# A nanobody interface on a putative TRM5 methyltransferase

The target is a putative methyltransferase (TRM5, TRMT5) from Nitrososphaerota, possibly a single domain of it: MRISELVNDGEIIVNMFGGIGMFSIIAAKKKKCTVYNIDINPDAAKFCQKNIAINKLTGNVISIHGDVSDVIRNKLESKSDRTLMLLPEKSDEFLNLAILTAKNNGIIHYYSHIHADKKSDAAKLSEQHYLEVAPVKSTILGSKIVRPVGPRFYQTVVDIKIEQ

The starting binder is a nanobody (VHH) of 117 residues: QVQLQESGGGLVQPGGSLRLSCAASGFTDDILFYRWYRQAPGEEREFVAFIQRNGGRTNYADSVKGRFTISRDNGKNTLYLQMNSLKPEDTAVYFCVANDISGKSSWGQGTQVTVSS

Predicted complex (target, then binder):
């Protein structure tokens, strides 16, 4: 899995919309990282706890049932080496919160949906979209198409470093 | 809703200093961070400085690093920009900006800074 290959041992990771914990668990199986898996749905958080219990982890996953804004504001300001925004439709709305939880030089994986007439343009268009909405100085480390989601419609990820 | 009011602009000679203030009023509990932007005549708005609401992370445009300092007064909902070693290139309208939890930005009306040789 791409994100798990990018994670380093010792990282603190915030998964803002973690669901049942699939990304969080995959990262913590491979690396000695700590992942805060946040979801507002109590059933998702409960299943995340079950998934943690049945997996042999090298790192650690902490399942938190809560509103992501409350969790970050109360416990996780400026704590994250890496922040996952895995709901493409929520990324614009929650970008300010992702920036709040990031450390200096922290990384954000910014997922979005992008319309592109050519598939080959979708990653670049998602970078342009990020730059339009970004409220702070940041460096784009790269971008990729994750998958198509319809005709001329793509899920993308932009990898961002929040500069000091 | 948040209201922002800048003050402290004016005319200053090159090498001089000014301190800009931005008073925030209204509902400020959901503000996550503040920024300063500036706009010179005929130019686009340019990022100047950033501060998290609790004073943690600060960030500056390269053109102002070492000369400008952003800060907050914890008790007065007031944002500051200390501008030292001013240059003619710093001439602009300076805007205070607040960013909230919902992704919205609130802008002040701006204050003019003129650095004249």
């Amino acid at each position: 899995m791409r994100i798990s290959e990018l994670v380093n041992d010792g990282e603190i990771i915030v998964n803002m919309f973690g669901g049942i914990g699939m990304f969080s668990i995959i990262a913590a199986k491979k690396k000695k990282c700590t992942v805060y898996n946040i979801d507002i749905n109590p059933d998702a958080a409960k299943f995340c706890q079950k998934n943690i219990a049945i997996n042999k982890l090298t790192g650690n996953v902490i399942s938190i049932h809560g509103d992501v804004s409350d969790v970050i504001r109360n416990k996780l300001e400026s704590k994250s080496d890496r922040t996952l925004m895995l709901l493409p439709e929520k990324s614009d709305e929650f970008l300010n919160l992702a920036i709040l939880t990031a450390k200096n030089n922290g990384i954000i994986h910014y997922y979005s949906h992008i319309h592109a007439d050519k598939k080959s343009d979708a990653a670049k268009l998602s970078e342009q979209h990020y730059l339009e909405v970004a409220p702070v100085k940041s460096t784009i480390l790269g971008s990729k198409i994750v998958r198509p989601v319809g005709p001329r419609f793509y899920q993308t990820v932009v990898d961002i470093k929040i500069e000091q | 809703q948040v209201q922002l009011q800048e003050s402290g602009g004016g005319l200053v000679q090159p090498g001089g200093s000014l301190r800009l203030s931005c008073a925030a009023s209204g509902f400020t509990d959901d503000i996550l961070f503040y920024r300063w932007y500036r706009q010179a005549p005929g130019e686009e708005r340019e990022f100047v400085a950033f501060i998290q609401r609790n004073g943690g992370r600060t960030n500056y445009a390269d053109s102002v690093k070492g000369r400008f300092t952003i800060s907050r007064d914890n008790g007065k909902n007031t944002l500051y920009l200390q501008m030292n070693s001013l240059k003619p290139e710093d001439t602009a309208v300076y805007f205070c900006v607040a960013n909230d939890i919902s992704g919205k930005s609130s802008w002040g009306q701006g204050t003019q800074v003129t650095v004249s040789s």

The site combines helical target residues, including R73, E93, N96, L97, I99 and L100, with loop residues such as E77, S78, N104, P135, V136 and Q164. Numbering runs sequentially along each chain and follows no antibody scheme. All structures and changes in binding described here come from computation, and none has been measured. Each trial mutates the best design so far, called the reference, and is compared with it.

## The CDR2 face and the CDR1 patch

Trial 1 combines R53D, R57F and N59Y in CDR2, and predicted affinity decreases. In the reference, R53 forms a salt bridge with target E77, R57 hydrogen-bonds to the backbone of target I99 and A102, and N59 to that of E163 and Q164. The variant cannot be placed reliably. Reversing a charge and replacing polar groups with rings could each contribute.

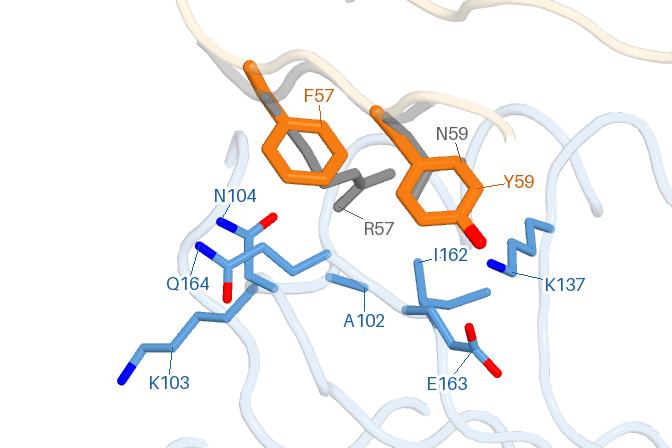
R57F and N59Y, laid onto the earlier pose near target A102, N104, E163 and Q164, with old side chains gray, new ones orange and target residues blue. Here and below, any dashes link polar atoms that lie close in one sampled model; the description keeps to bonds found in a majority of the models.

Trial 2 makes F50H alone, which is predicted to be deleterious. The binder's F50 rests against target V136, whereas the histidine variant has no dependable pose. A more polar ring probably makes a poorer partner for valine.

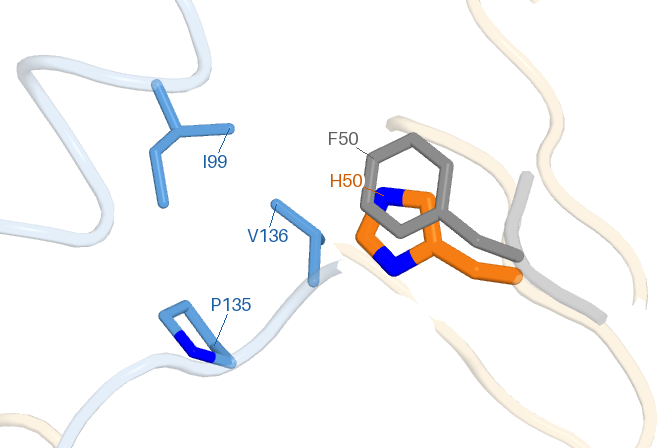
F50H beside target I99, P135 and V136.

In trial 3, D30G, L32I and F33Q together are expected to hurt. These CDR1 mutations remove a salt bridge to target R73, reshape the leucine lying against R73, N96, L97 and L100, and replace the ring covering N96, I99 and P135. The resulting pose is uncertain, and no mutation can be singled out.

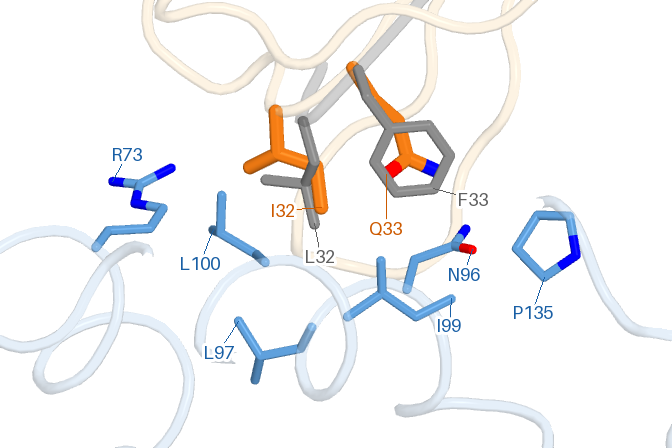
L32I and F33Q among target R73, N96, L97, I99, L100 and P135.

## CDR3 and its neighbours along the target helices

Trial 4 introduces G103P in CDR3, and the variant is predicted to bind more tightly. Glycine grazes target E93 and N96, and proline only grazes D92 and N96. The gains lie elsewhere: binder I101 meets target F94, the S102 backbone hydrogen-bonds to target N96, and R53 bonds to the backbone of target R73. Proline may help by restricting the loop's shape. This variant becomes the reference.

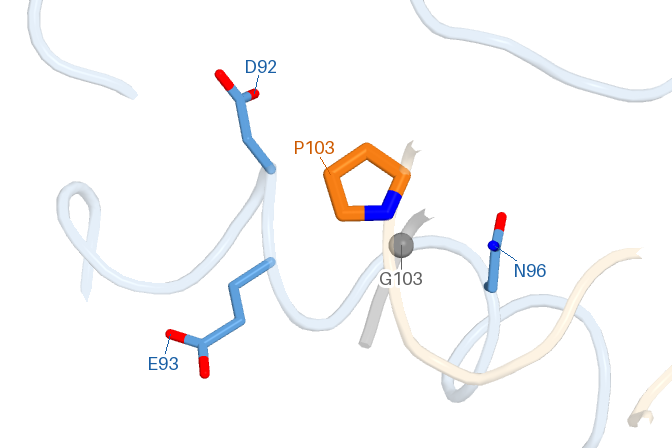
G103P near target D92, E93 and N96.

With F33H, R57I and P103I in trial 5, predicted affinity decreases sharply. The binder's F33 had covered target N96 and P135, and R57 had bonded to the backbone of target I99, which an isoleucine side chain cannot do. The proline's constraint also disappears. With no trustworthy pose, these possible causes remain entangled.

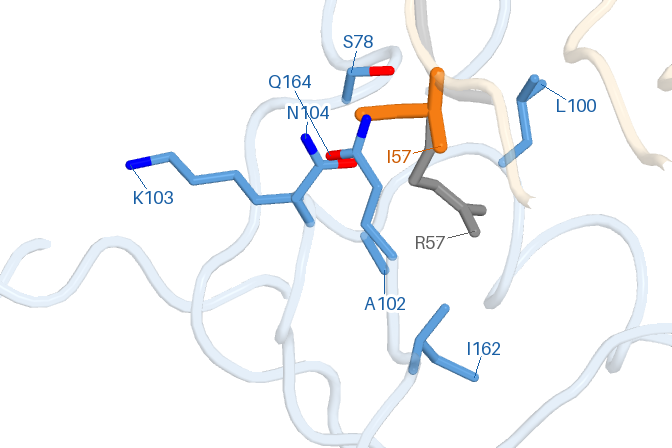
R57I, laid onto the earlier pose near target S78, L100, A102 and N104.

Trial 6 pairs R53N with I101H and is predicted to bind more weakly. Histidine keeps the contact with target F94, adds L97 and hydrogen-bonds to S69. Asparagine, however, gives up the arginine's bonds to target E77 and the R73 backbone, and framework D62 loses its salt bridge to target K137. These losses may outweigh the gains in this reference.

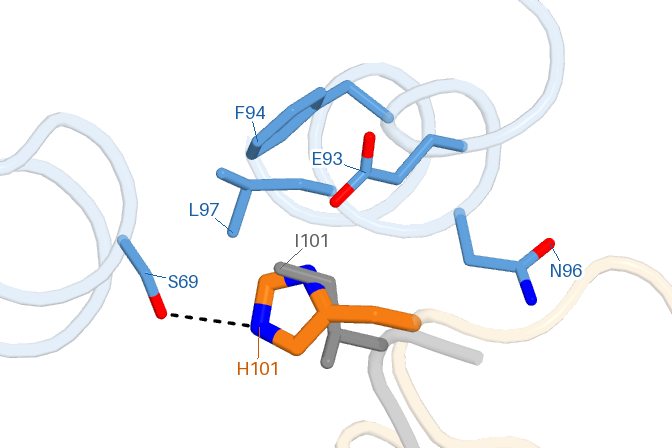
I101H among target S69, E93, F94, N96 and L97.

Trial 7 brings together L32Y, N54Y and T58M, which are predicted to be strongly deleterious. The binder's L32 had nestled among target R73, N96, L97 and L100, N54 had hydrogen-bonded to target E77, and T58 had only brushed target Q164. All the replacements are larger, so crowding is plausible, but the pose is too uncertain to show it.

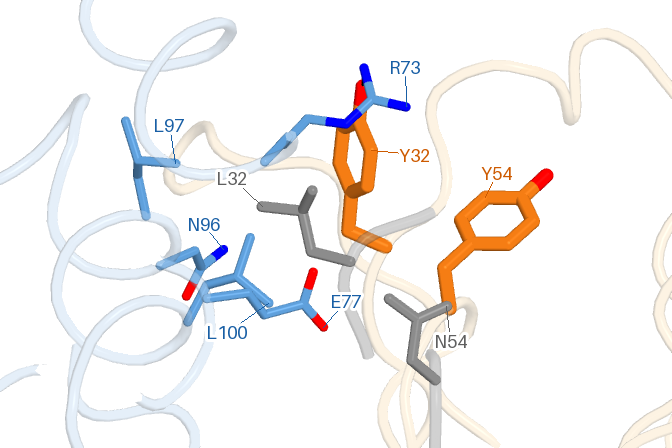
L32Y and N54Y near target R73, E77, N96, L97 and L100.

## Around target V136, L100 and E77

F50L and T58Y, in trial 8, are together predicted to be neutral. Leucine keeps the phenylalanine's contact with target V136 but not with I99, and tyrosine finds no lasting partner. The bond from binder R53 to the target R73 backbone and the salt bridge from D62 to target K137 also vanish. The contacts do not explain why these losses are tolerated, and the reference stands.

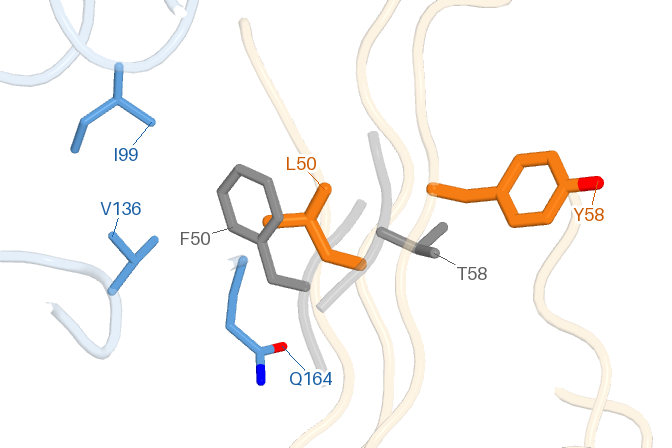
F50L and T58Y with target I99, V136 and Q164.

Trial 9 combines D30E, Q52T and the reversion P103G, and predicted affinity increases greatly. Binder position 30 goes from a marginal contact with target R73 to none that persists. T52 stays against target L100 but gives up the glutamine's hydrogen bonds to S78 and the L100 backbone. Binder R57 now bonds to target S78 and N104, perhaps using space the glutamine has vacated.

In CDR3, the contacts that I101 and S102 gained with the proline disappear. Instead, G103 forms a main-chain hydrogen bond with the backbone of target E93, and binder N99 settles against target N96. Credit belongs to the combination, which becomes the reference.

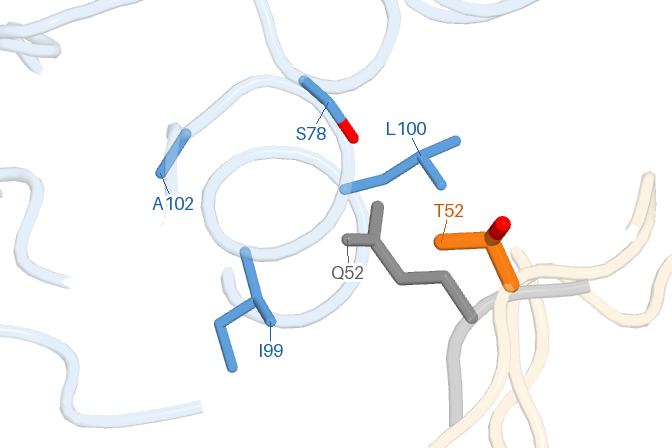
Q52T beside target S78, I99, L100 and A102.

Trial 10 makes L32G, R53K and G103K, and the variant is predicted to bind more weakly. Glycine retains just a trace of the leucine's contacts, at target L100. K53 keeps the positive charge but no steady hold on target E77 or R73, and binder K103 loses the backbone bond to target E93. The binder's D29, N99 and K104 also let go of target R73 or N96, suggesting a general loosening.

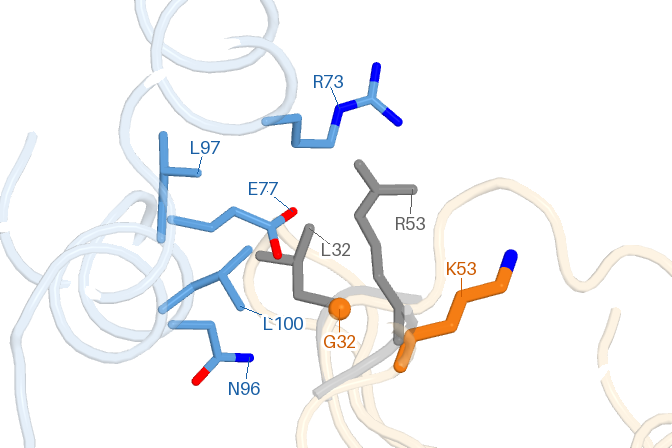
L32G and R53K near target R73, E77, N96, L97 and L100.

In trial 11, L32F, N54I and S102G are expected to hurt considerably. A ring replaces the leucine beside target L97 and L100, and isoleucine cannot reproduce the asparagine's hydrogen bond to target E77. Binder S102 had made only slight contact with target E93. No reliable pose emerges to separate these effects.

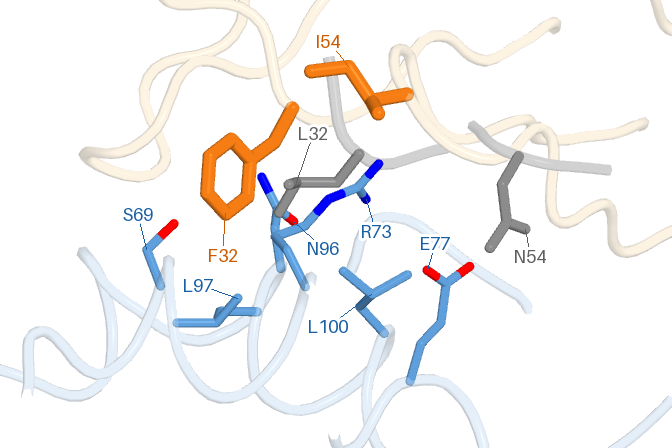
L32F and N54I near target R73, E77, N96, L97 and L100.

## Target N96 and the adjoining nonpolar surface

Trial 12 pairs N99D with G103S in CDR3, and predicted affinity is about unchanged. Aspartate only skims target N96, where asparagine had fitted closely. Serine, in contrast, hydrogen-bonds to the backbone of target D92, E93, L95 and N96, as suits a small hydroxyl beside a helix. Binder R53 loses its bonds to target R73 and E77, and R57 its bond to target N104. Neither mutation is carried forward.

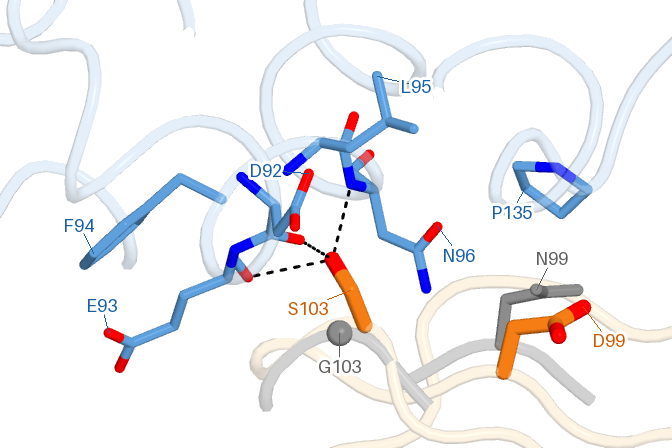
G103S and N99D with target D92, E93, L95, N96 and P135.

Trial 13 tests N99D alone, which is predicted to bind far more weakly. Contact with target N96 again fades, the binder's K104 backbone loses its bond to that residue, and R57 releases target S78 and N104. A negative charge may be unwelcome near the target's acidic D92 and E93. Comparison with trial 12 implies that G103S offsets the damage, although serine is untested without the aspartate.

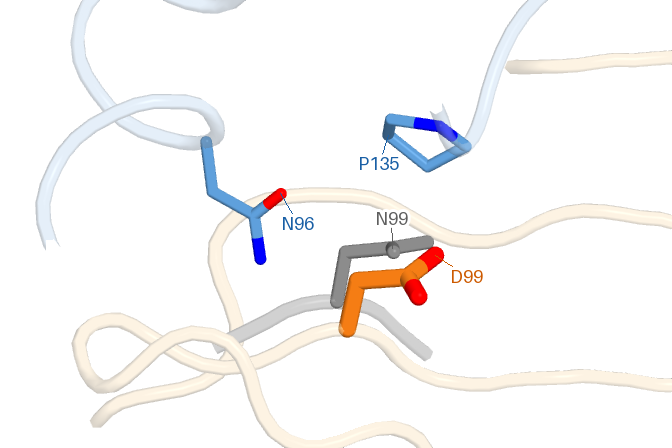
N99D near target N96 and P135.

D29Q and L32F, in trial 14, bring a large decrease in predicted affinity. Binder D29 had bonded to target R73 through its backbone, which glutamine could in principle also do, though without the complementary charge. The pose is unresolved. L32F is shared with trial 11, which casts suspicion on the ring without isolating it.

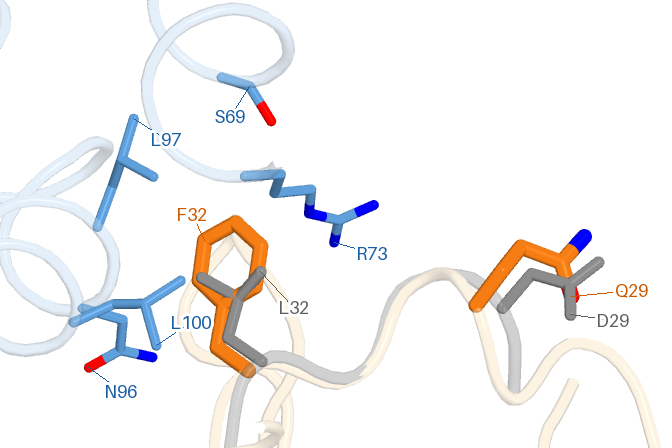
L32F and D29Q near target S69, R73, N96, L97 and L100.

Trial 15 makes F50L alone, and it is predicted to be strongly deleterious. Here phenylalanine spans target V136 and Q164, and the leucine variant finds no dependable placement. This mutation was tolerated in trial 8, but alongside T58Y and in a different reference. The need for the broad ring therefore seems to depend on its surroundings.

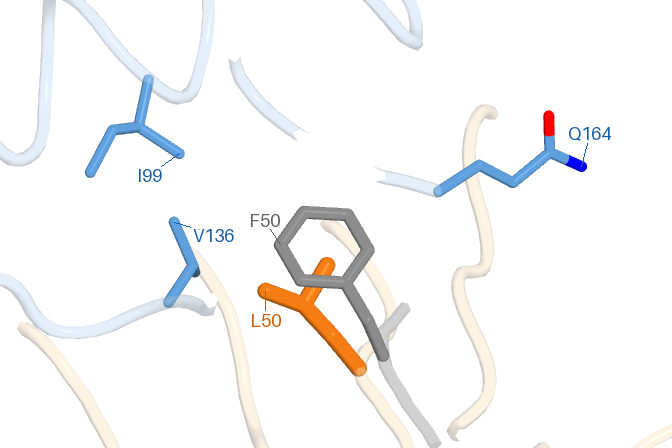
F50L beside target I99, V136 and Q164.

## The rim near target E77 and R73

Trial 16 combines N54S and S102R, which are predicted to be beneficial. Serine preserves the hydrogen bond to target E77, while R102, like the serine it replaces, only brushes target E93. Binder T52 gains a bond to E77, and N59 takes over from R57 at target N104. Binder R53 loses its bonds to target E77 and R73. Small hydroxyl donors may suit the E77 carboxylate, and R102 may add longer-range attraction to E93, but neither mutation is isolated. The pair enters the reference.

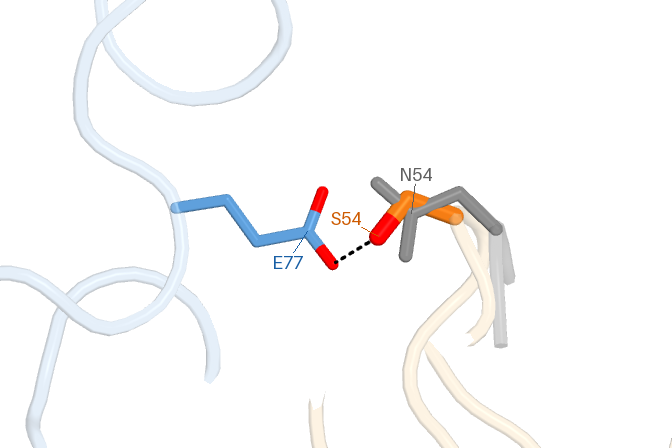
N54S beside target E77.

For T28V and G56A in trial 17, the predicted effect is neutral. Binder position 28 has no persistent contact before or after, and the new alanine merely grazes target E77. The bond to target N104 passes back from binder N59 to R57. Both positions appear peripheral, and the reference is retained.

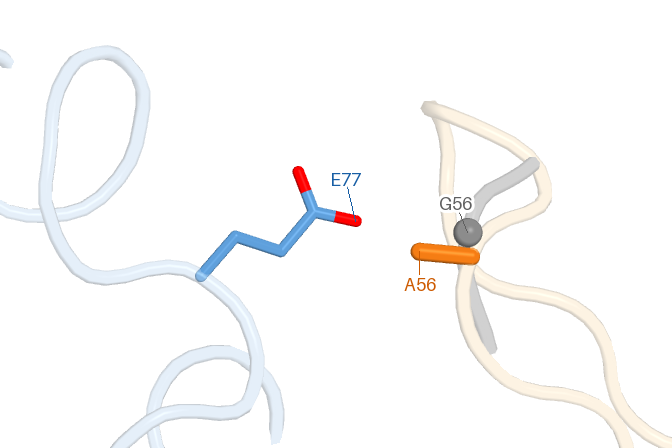
G56A near target E77.

Trial 18 makes R53V and I101V, and the variant is predicted to bind about as tightly as the reference. Binder R53, already without its salt bridge, sits close to the like-charged target R73, and valine removes that pairing without making a steady contact. V101 rests against R73, which isoleucine only skimmed. These modest adjustments are not carried forward.

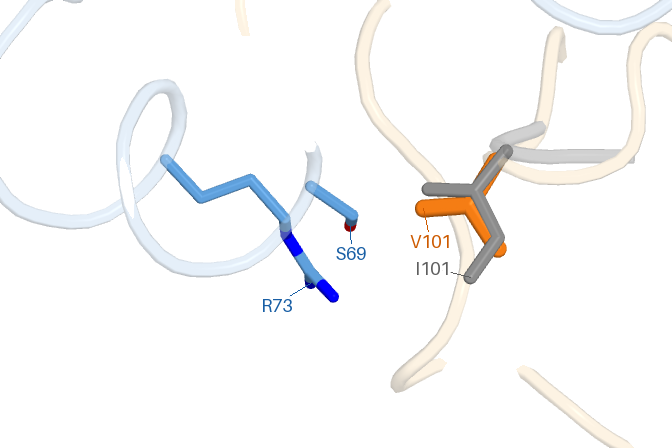
I101V near target S69 and R73.

## The assembled interface

The best design is that of trial 16, which differs from the start by D30E, Q52T, N54S and S102R. It is predicted to bind far more tightly than the starting nanobody, with a confidently modelled interface.

Its sequence is: QVQLQESGGGLVQPGGSLRLSCAASGFTDEILFYRWYRQAPGEEREFVAFITRSGGRTNYADSVKGRFTISRDNGKNTLYLQMNSLKPEDTAVYFCVANDIRGKSSWGQGTQVTVSS

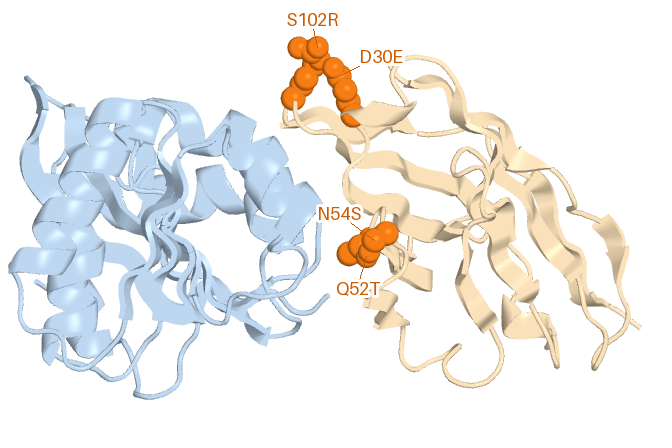
The whole final complex, with the target pale blue, the binder pale orange and side chains that differ from the start as orange spheres.

The predictions favor a nonpolar centre, with binder L32 against target L97 and L100, F33 over I99 and V136, and F50 across V136 and Q164. Histidine at position 50 is disfavored, and leucine is unreliable. The case for L32 and F33 is less direct, since their replacements always come with other mutations.

Around this centre, the predictions favor hydrogen bonds. Small hydroxyl side chains at binder positions 52 and 54 serve target E77, while R57 and N59 engage target S78, N104 and nearby backbone groups, and R35 holds the backbone of target P135. In CDR3, a neutral asparagine at position 99 suits target N96, and glycine at 103 allows a backbone bond to target E93, although proline helps there in an earlier setting. Binder positions 28 and 56, and in the final context 53 and 101, appear more permissive. The changes to avoid are an uncompensated aspartate at 99 and, more tentatively, rings or glycine at 32, polar replacements at 33, and bulky or nonpolar residues in place of the hydrogen-bond donors at 54 and 57.